Nanobody design against EthD

The target is the ethyl tert-butyl ether degradation protein EthD.

Target sequence: MTNTLLALYNQPKDPAAFDRHYEETHSELGLAFPGLQSFSGTHPDLGADGSPAPYYFVAILTFDDEDALSAALASPAGEAAVADLANFAGAGVTLLHGPTTVYK

Starting nanobody, numbered sequentially along the chain: DVQLVESGGGSVQAGGSLRLSCAASGRTRSIKVMAWFRQAPGKEREFVVAILGKGIGASYADSVKGRFTISVDNAKDTVYLQMNSLKPEDTAVYYCAANRNLQLFSEDADYWGLGTQVTVSS

Structure prediction before any mutation:
Amino acid sequence: MTNTLLALYNQPKDPAAFDRHYEETHSELGLAFPGLQSFSGTHPDLGADGSPAPYYFVAILTFDDEDALSAALASPAGEAAVADLANFAGAGVTLLHGPTTVYK
Amino acid sequence: DVQLVESGGGSVQAGGSLRLSCAASGRTRSIKVMAWFRQAPGKEREFVVAILGKGIGASYADSVKGRFTISVDNAKDTVYLQMNSLKPEDTAVYYCAANRNLQLFSEDADYWGLGTQVTVSS
């Protein structure tokens, strides 16, 4: 069953620096994950009152199954991606993963 | 519940080394992240390093990269912080922290130790 890794990034102090580092460096580290099926991200829209969303950026990575996701995180590519997090995600990041049900 | 106990603090001269330990006890299987934070007098607590689970990966603050190394002994539920090339700026109380989720860098950790003092004299 497809397994998804979510990275939920808190609002950074410097959004432009966050985006630059992610686009120039961190995304390449994510692309190096063995068994990666898809890799996308979204900047959630602002709240109706102009306030920031609960998360600034959400990364979405999919793998063929739980074993593929676990192996990717334990791989040298996974180690490098984790090591890079402190370079841009110092305001906080939450990692979630689990099985994916496809509805259509 | 989880209890965290730091040890290994002390005084050294600049350029010296210290090794901190954080022993976890209780429901330690629920721990997904362990981390070190530090707080100097009159300053806010700051992130030092985090390590995921059973040592999957670690992420360091820029100020300690290349000088500090985190490691884990899963059999003892203990993390270590090897601190080399110490500077007076590293003087602080060092706190061990742990989270039940893969939540990194937040000062809002689930569990905290009482801290251990590190003093680096010039």

All structures and binding effects here are inferred by computation, and none is measured.

1. Changing binder leucine 52 to phenylalanine is predicted to weaken binding greatly. In the starting design, which serves as the first reference, Leu52 sits in CDR2 and rests against Val82 on a target helix. With phenylalanine, the nanobody has no reliably modelled position on the target. A rigid aromatic ring may be too bulky for a spot that suits leucine. The reference keeps Leu52.

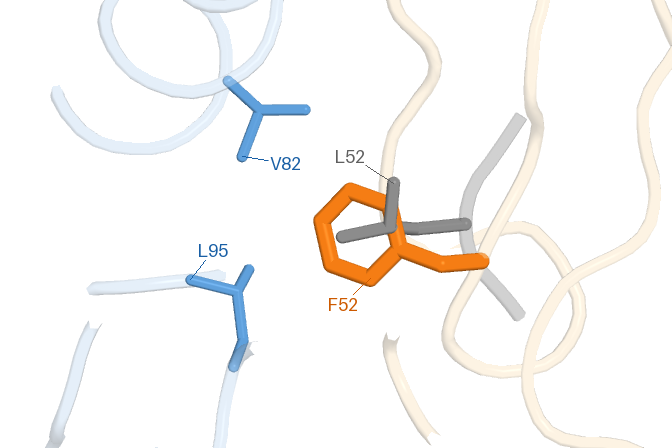
Binder leucine 52 to phenylalanine beside target Val82 and Leu95, with the old side chain in gray, the new one in orange and target residues in blue. Each close-up shows one of several predicted models, with close polar atoms joined by dashes; some don't hold up in repeat predictions, and the text doesn't count them.

2. Change: binder glutamine 103 to threonine. Predicted effect on the binder's hold on the target: neither tighter nor looser. Gln103, in CDR3, only grazes Val93 and Thr94 on a target strand. The shorter threonine makes a hydrogen bond to Thr94, yet no clear gain follows, perhaps because polar groups must give up bonds to water before they can pair with each other. The reference is unchanged.

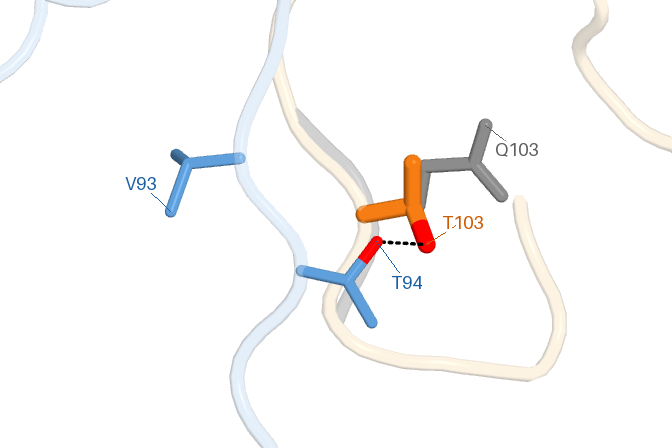
Binder glutamine 103 to threonine, shown with target Val93 and Thr94.

3. Here's my read on binder leucine 52 to aspartate plus serine 59 to leucine: probably a large loss in predicted affinity. In the reference, Ser59 of CDR2 hydrogen-bonds to the backbone of target Val82, Ala83 and Ala86 and lies against Ala83. The variant yields no trustworthy complex. A leucine side chain cannot form hydrogen bonds, and aspartate would bring a charge up to the nonpolar Val82, so either change could be responsible. Both are dropped.

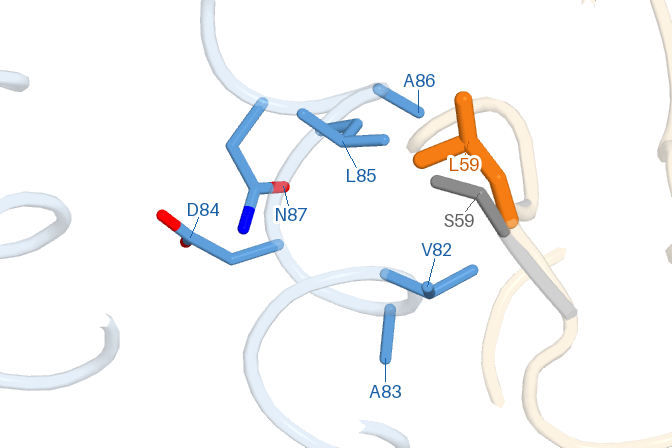
Binder serine 59 to leucine, with the variant overlaid on the reference pose beside target Val82 through Asn87.

4. With binder leucine 52 changed to serine, modelled engagement with the target likely fades sharply. The variant cannot be placed with confidence, so there are no new contacts to inspect. Serine is small and polar, and presumably cannot cover target Val82 as leucine does. Taken with round 1, this suggests that the position needs both nonpolar character and a particular size. Leu52 stays.

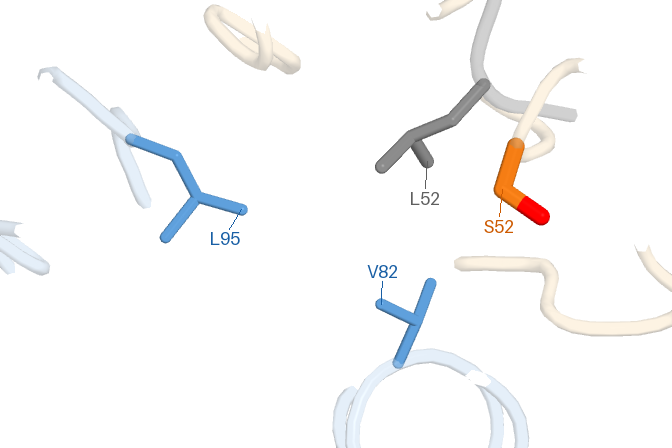
Binder leucine 52 to serine, shown with target Val82 and Leu95.

5. Flagging binder alanine 58 to serine: probably tighter than the reference, as computed. This CDR2 residue only brushes target Val82 and Ala83, both before and after the change. Serine adds a hydroxyl and little bulk, but no new bond to the target appears, so the contacts do not explain the gain. The Ser58 design becomes the reference.

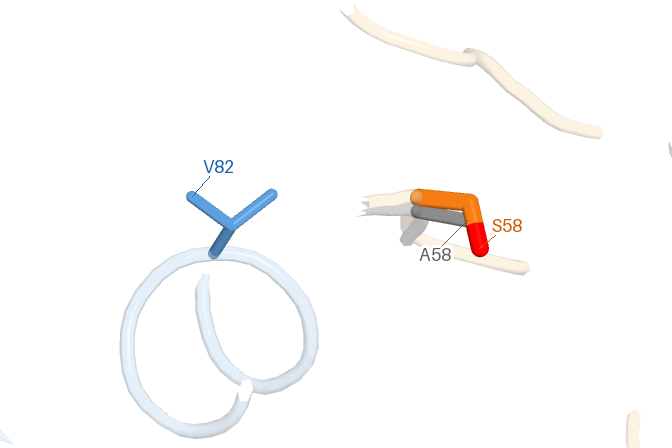
Binder alanine 58 to serine, next to target Val82.

6. Following the change of its leucine 104 to tyrosine, this binder is expected to bind the target far less tightly. Leu104, in CDR3, pairs its backbone with that of target Val93 through a hydrogen bond and sets its side chain against the same residue. No dependable binding arrangement emerges with tyrosine. Its larger, polar-tipped ring may not fit while the two backbones stay close enough to pair. The reference keeps Leu104.

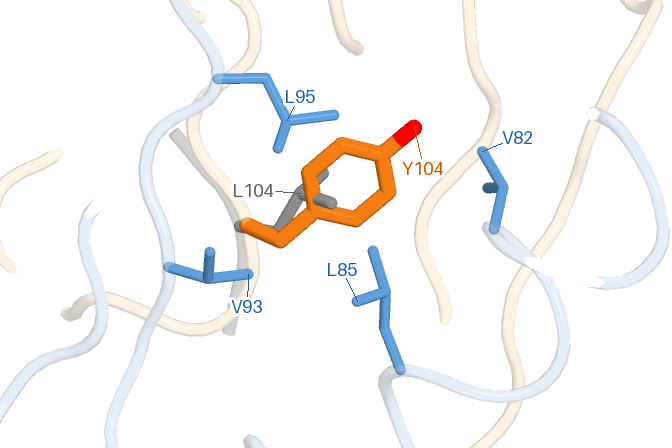
Binder leucine 104 to tyrosine, among target Val82, Leu85, Val93 and Leu95.

7. Changing binder glutamine 103 to threonine together with serine 106 to threonine improves predicted binding. Thr103 again replaces a glancing contact with a hydrogen bond to target Thr94. Thr106, also in CDR3, skims target Asn10, Ala91 and Gly92 just as serine does. Thr103 alone is neutral in round 2, but that design lacks Ser58, and Thr106 is untested alone, so the gain can be credited only to the pair. Both threonines join Ser58 in the new reference.

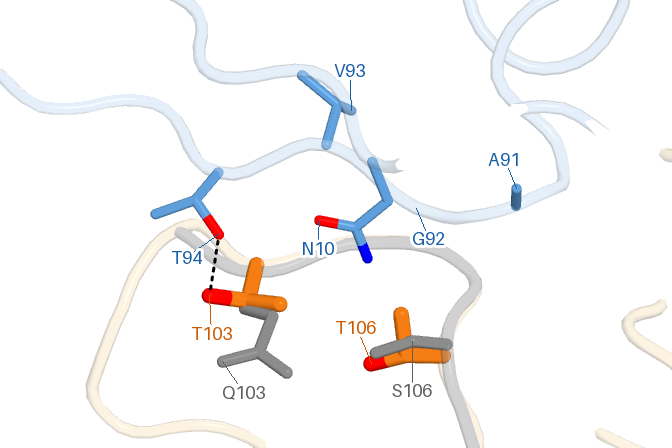
Binder serine 106 to threonine and glutamine 103 to threonine, with target Asn10 and Ala91 through Thr94.

8. Changes: binder leucine 52 to phenylalanine and leucine 102 to methionine. Predicted effect on the binder's hold: much looser. In CDR3, Met102 keeps leucine's backbone hydrogen bond and side-chain contact with target Leu95. Phe52 does reach target Val82 in this model, but binder Ser59 no longer rests on target Ala83, as if the ring were nudging CDR2 away from the helix. Round 1 makes Phe52 the likelier cause. Neither change is kept.

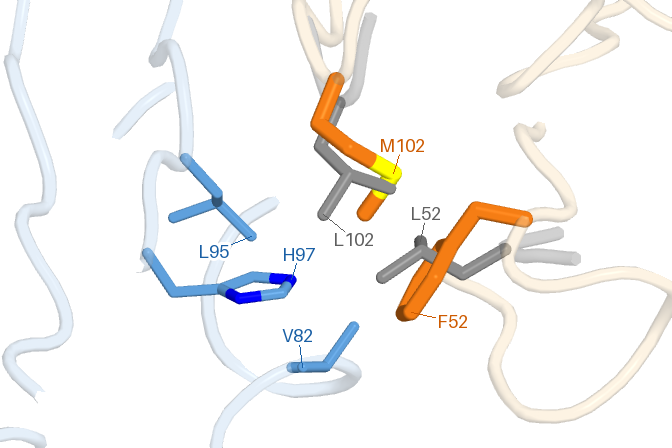
Binder leucine 102 to methionine and leucine 52 to phenylalanine, with target Val82, Leu95 and His97.

9. My read on binder leucine 102 to tryptophan plus leucine 104 to valine: probably a large drop in computed affinity. Trp102 preserves both the backbone bond and the packing with target Leu95. Val104 keeps its backbone bond to target Val93, but its shorter side chain no longer lies against that residue. The lost nonpolar contact is a plausible cause, although a cost from tryptophan's bulk cannot be ruled out. The reference retains both leucines.

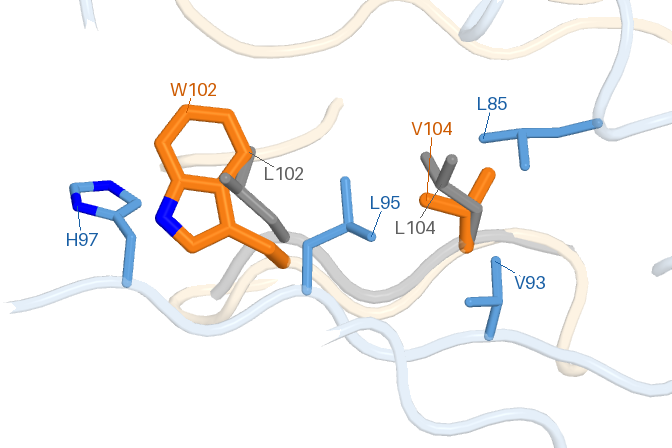
Binder leucine 102 to tryptophan and leucine 104 to valine, with target Leu85, Val93, Leu95 and His97.

10. With binder leucine 102 changed to methionine on its own, predicted engagement likely remains steady. Methionine is flexible, nonpolar and close to leucine in size, and it makes the same backbone bond and side-chain contact with target Leu95. This supports attributing the loss in round 8 to Phe52. With no clear advantage, Met102 is not carried forward.

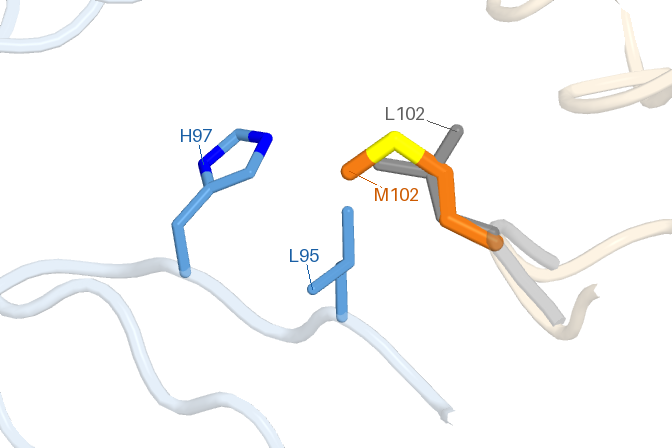
Binder leucine 102 to methionine, beside target Leu95 and His97.

11. Flagging binder leucine 52 to phenylalanine, now alone on the current reference: probably far looser, by prediction. Where Leu52 sits against target Val82, the variant gives no credible docked structure, as in round 1. Ser58, Thr103 and Thr106 evidently do not offset what looks like a poor fit for the ring. The reference stands.

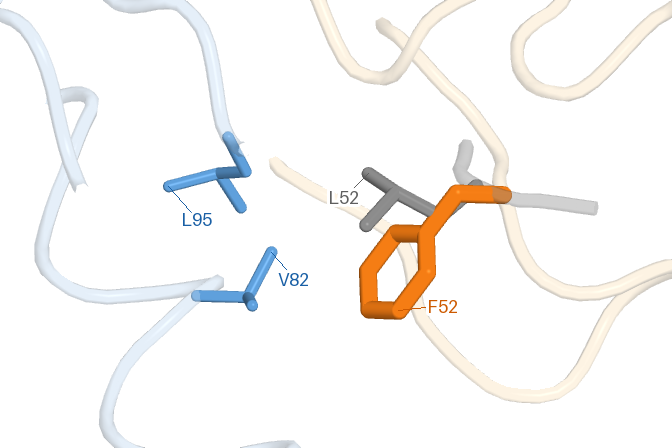
Binder leucine 52 to phenylalanine, shown with target Val82 and Leu95.

12. Following the changes of its leucine 52 to valine and phenylalanine 105 to leucine, this binder is predicted to bind much less tightly. In the reference, Phe105 of CDR3 nestles among target Leu85, Ala86, Ala89, Gly90, Gly92 and Val93, where a helix turns through a loop into a strand. The variant's placement is too uncertain to read. Both changes shrink a nonpolar side chain and could leave gaps, at target Val82 and along this turn, but their effects cannot be separated. Both are discarded.

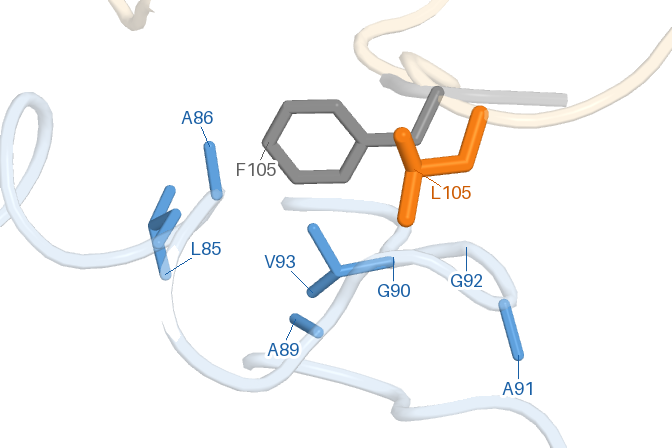
Binder phenylalanine 105 to leucine, with the variant overlaid on the reference pose beside target Leu85, Ala86 and Ala89 through Val93.

13. Changing binder glycine 57 to alanine along with leucine 102 to methionine has essentially no effect on predicted binding. Gly57, in CDR2, hardly reaches target Val82, whereas alanine's methyl group settles against it. Met102 maintains the usual contacts with target Leu95. Since methionine alone is neutral, the added methyl contact seems to be tolerated but worth little. The reference does not change.

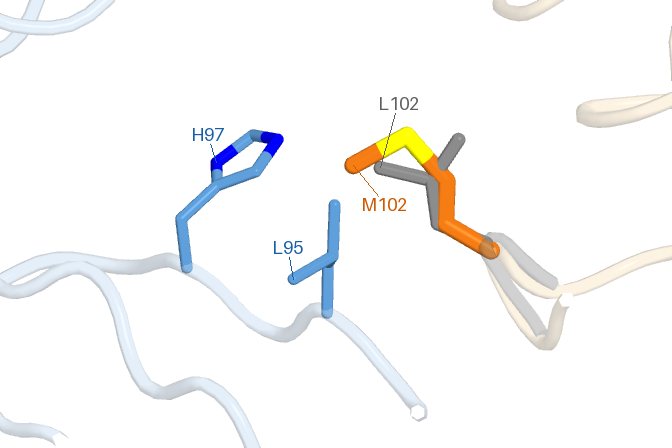
Binder leucine 102 to methionine, shown with target Leu95 and His97.

14. Change: binder glycine 57 to phenylalanine. Modelled effect on the hold on the target: much looser. In place of glycine's faint touch on target Val82, the ring finds new partners in target Leu73 and Glu79. At the same time, binder Leu52 loses its packing against Val82, and binder Ser59 its packing against target Ala83. The large side chain probably shifts CDR2, trading established contacts for less useful ones. Gly57 stays.

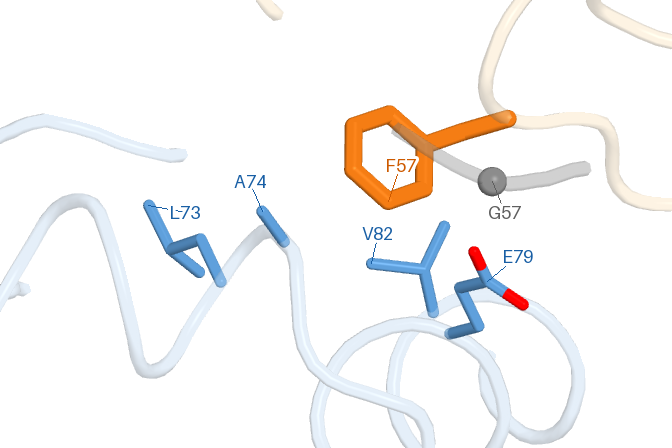
Binder glycine 57 to phenylalanine, among target Leu73, Ala74, Glu79 and Val82.

15. Here's my read on binder arginine 29 to serine plus leucine 102 to methionine: probably no real difference in predicted affinity. Position 29 lies in CDR1 and makes no lasting contact with the target as either residue, which may be why removing its positive charge matters little. Met102 again reproduces leucine's contacts with target Leu95. Neither change is adopted.

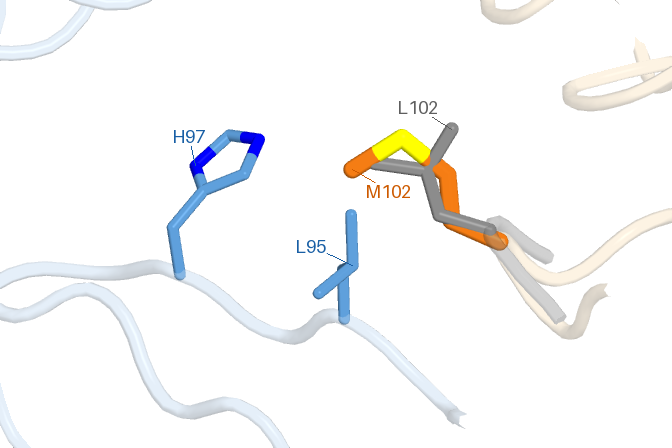
Binder leucine 102 to methionine, next to target Leu95 and His97.

16. With binder phenylalanine 105 changed to isoleucine, computed engagement likely falls off steeply. The reference ring spans the target surface from Leu85 and Ala86 across the loop to Val93, while the variant has no well-defined bound position. Glycines such as target Gly90 and Gly92 leave the backbone exposed, which suits a flat aromatic face. A smaller, branched side chain probably cannot cover that surface, a reading that also fits the leucine of round 12. Phe105 is retained.

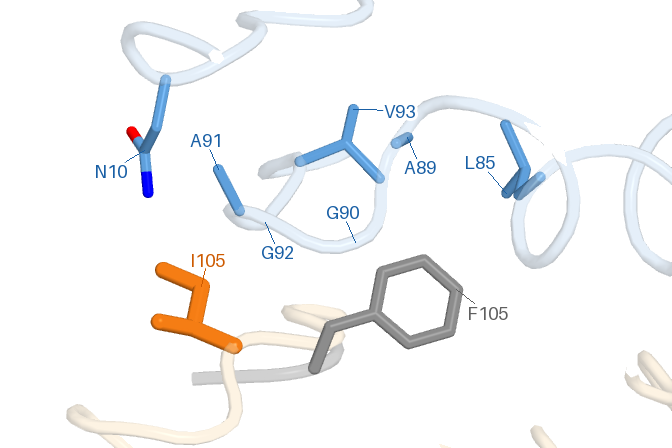
Binder phenylalanine 105 to isoleucine, with target Asn10, Leu85 and Ala89 through Val93.

The best design overall is the reference from round 7, which carries alanine 58 to serine, glutamine 103 to threonine and serine 106 to threonine. It is predicted to bind far better than the starting nanobody. Its interface is modelled with confidence, keeping the original contacts and adding the hydrogen bond from binder Thr103 to target Thr94.

Final sequence: DVQLVESGGGSVQAGGSLRLSCAASGRTRSIKVMAWFRQAPGKEREFVVAILGKGIGSSYADSVKGRFTISVDNAKDTVYLQMNSLKPEDTAVYYCAANRNLTLFTEDADYWGLGTQVTVSS

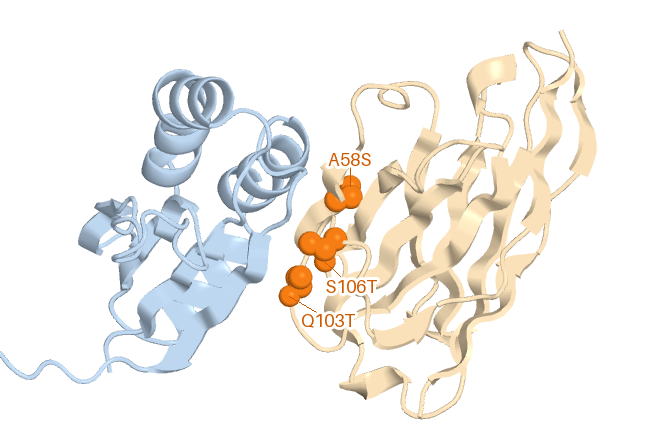
The whole final complex, with the target in pale blue, the binder in pale orange and the side chains that differ from the start as orange spheres.

Against this target, the predictions favor a CDR3 that pairs backbone to backbone with the strand at target Val93 and Leu95 and covers it with well-fitted nonpolar side chains. Binder position 102 accepts leucine or methionine. Position 104 does best with leucine, and position 105 with a phenylalanine ring lying across the target's glycine-rich turn. In CDR2, they favor Leu52 against target Val82 and a small polar Ser59 bonding to the helix backbone. Binder Ile56 against target Leu73 and the hydrogen bond from framework Lys65 to target Asn87 also belong to the interface, although no round tests them.

The predicted gains come from small hydroxyl-bearing residues at binder positions that begin with only light contact: Ser58, and Thr103 with Thr106 as a pair. The predictions argue against aromatic bulk at binder positions 52, 57 and 104, a small polar residue at 52, and a branched aliphatic residue at 105. Valine at 52 or 104, aspartate at 52, leucine at 59 and tryptophan at 102 are suspect too, though each is seen only alongside another change. A new contact does not by itself bring a predicted gain, and is best avoided when it displaces the existing packing on target Val82 and Ala83.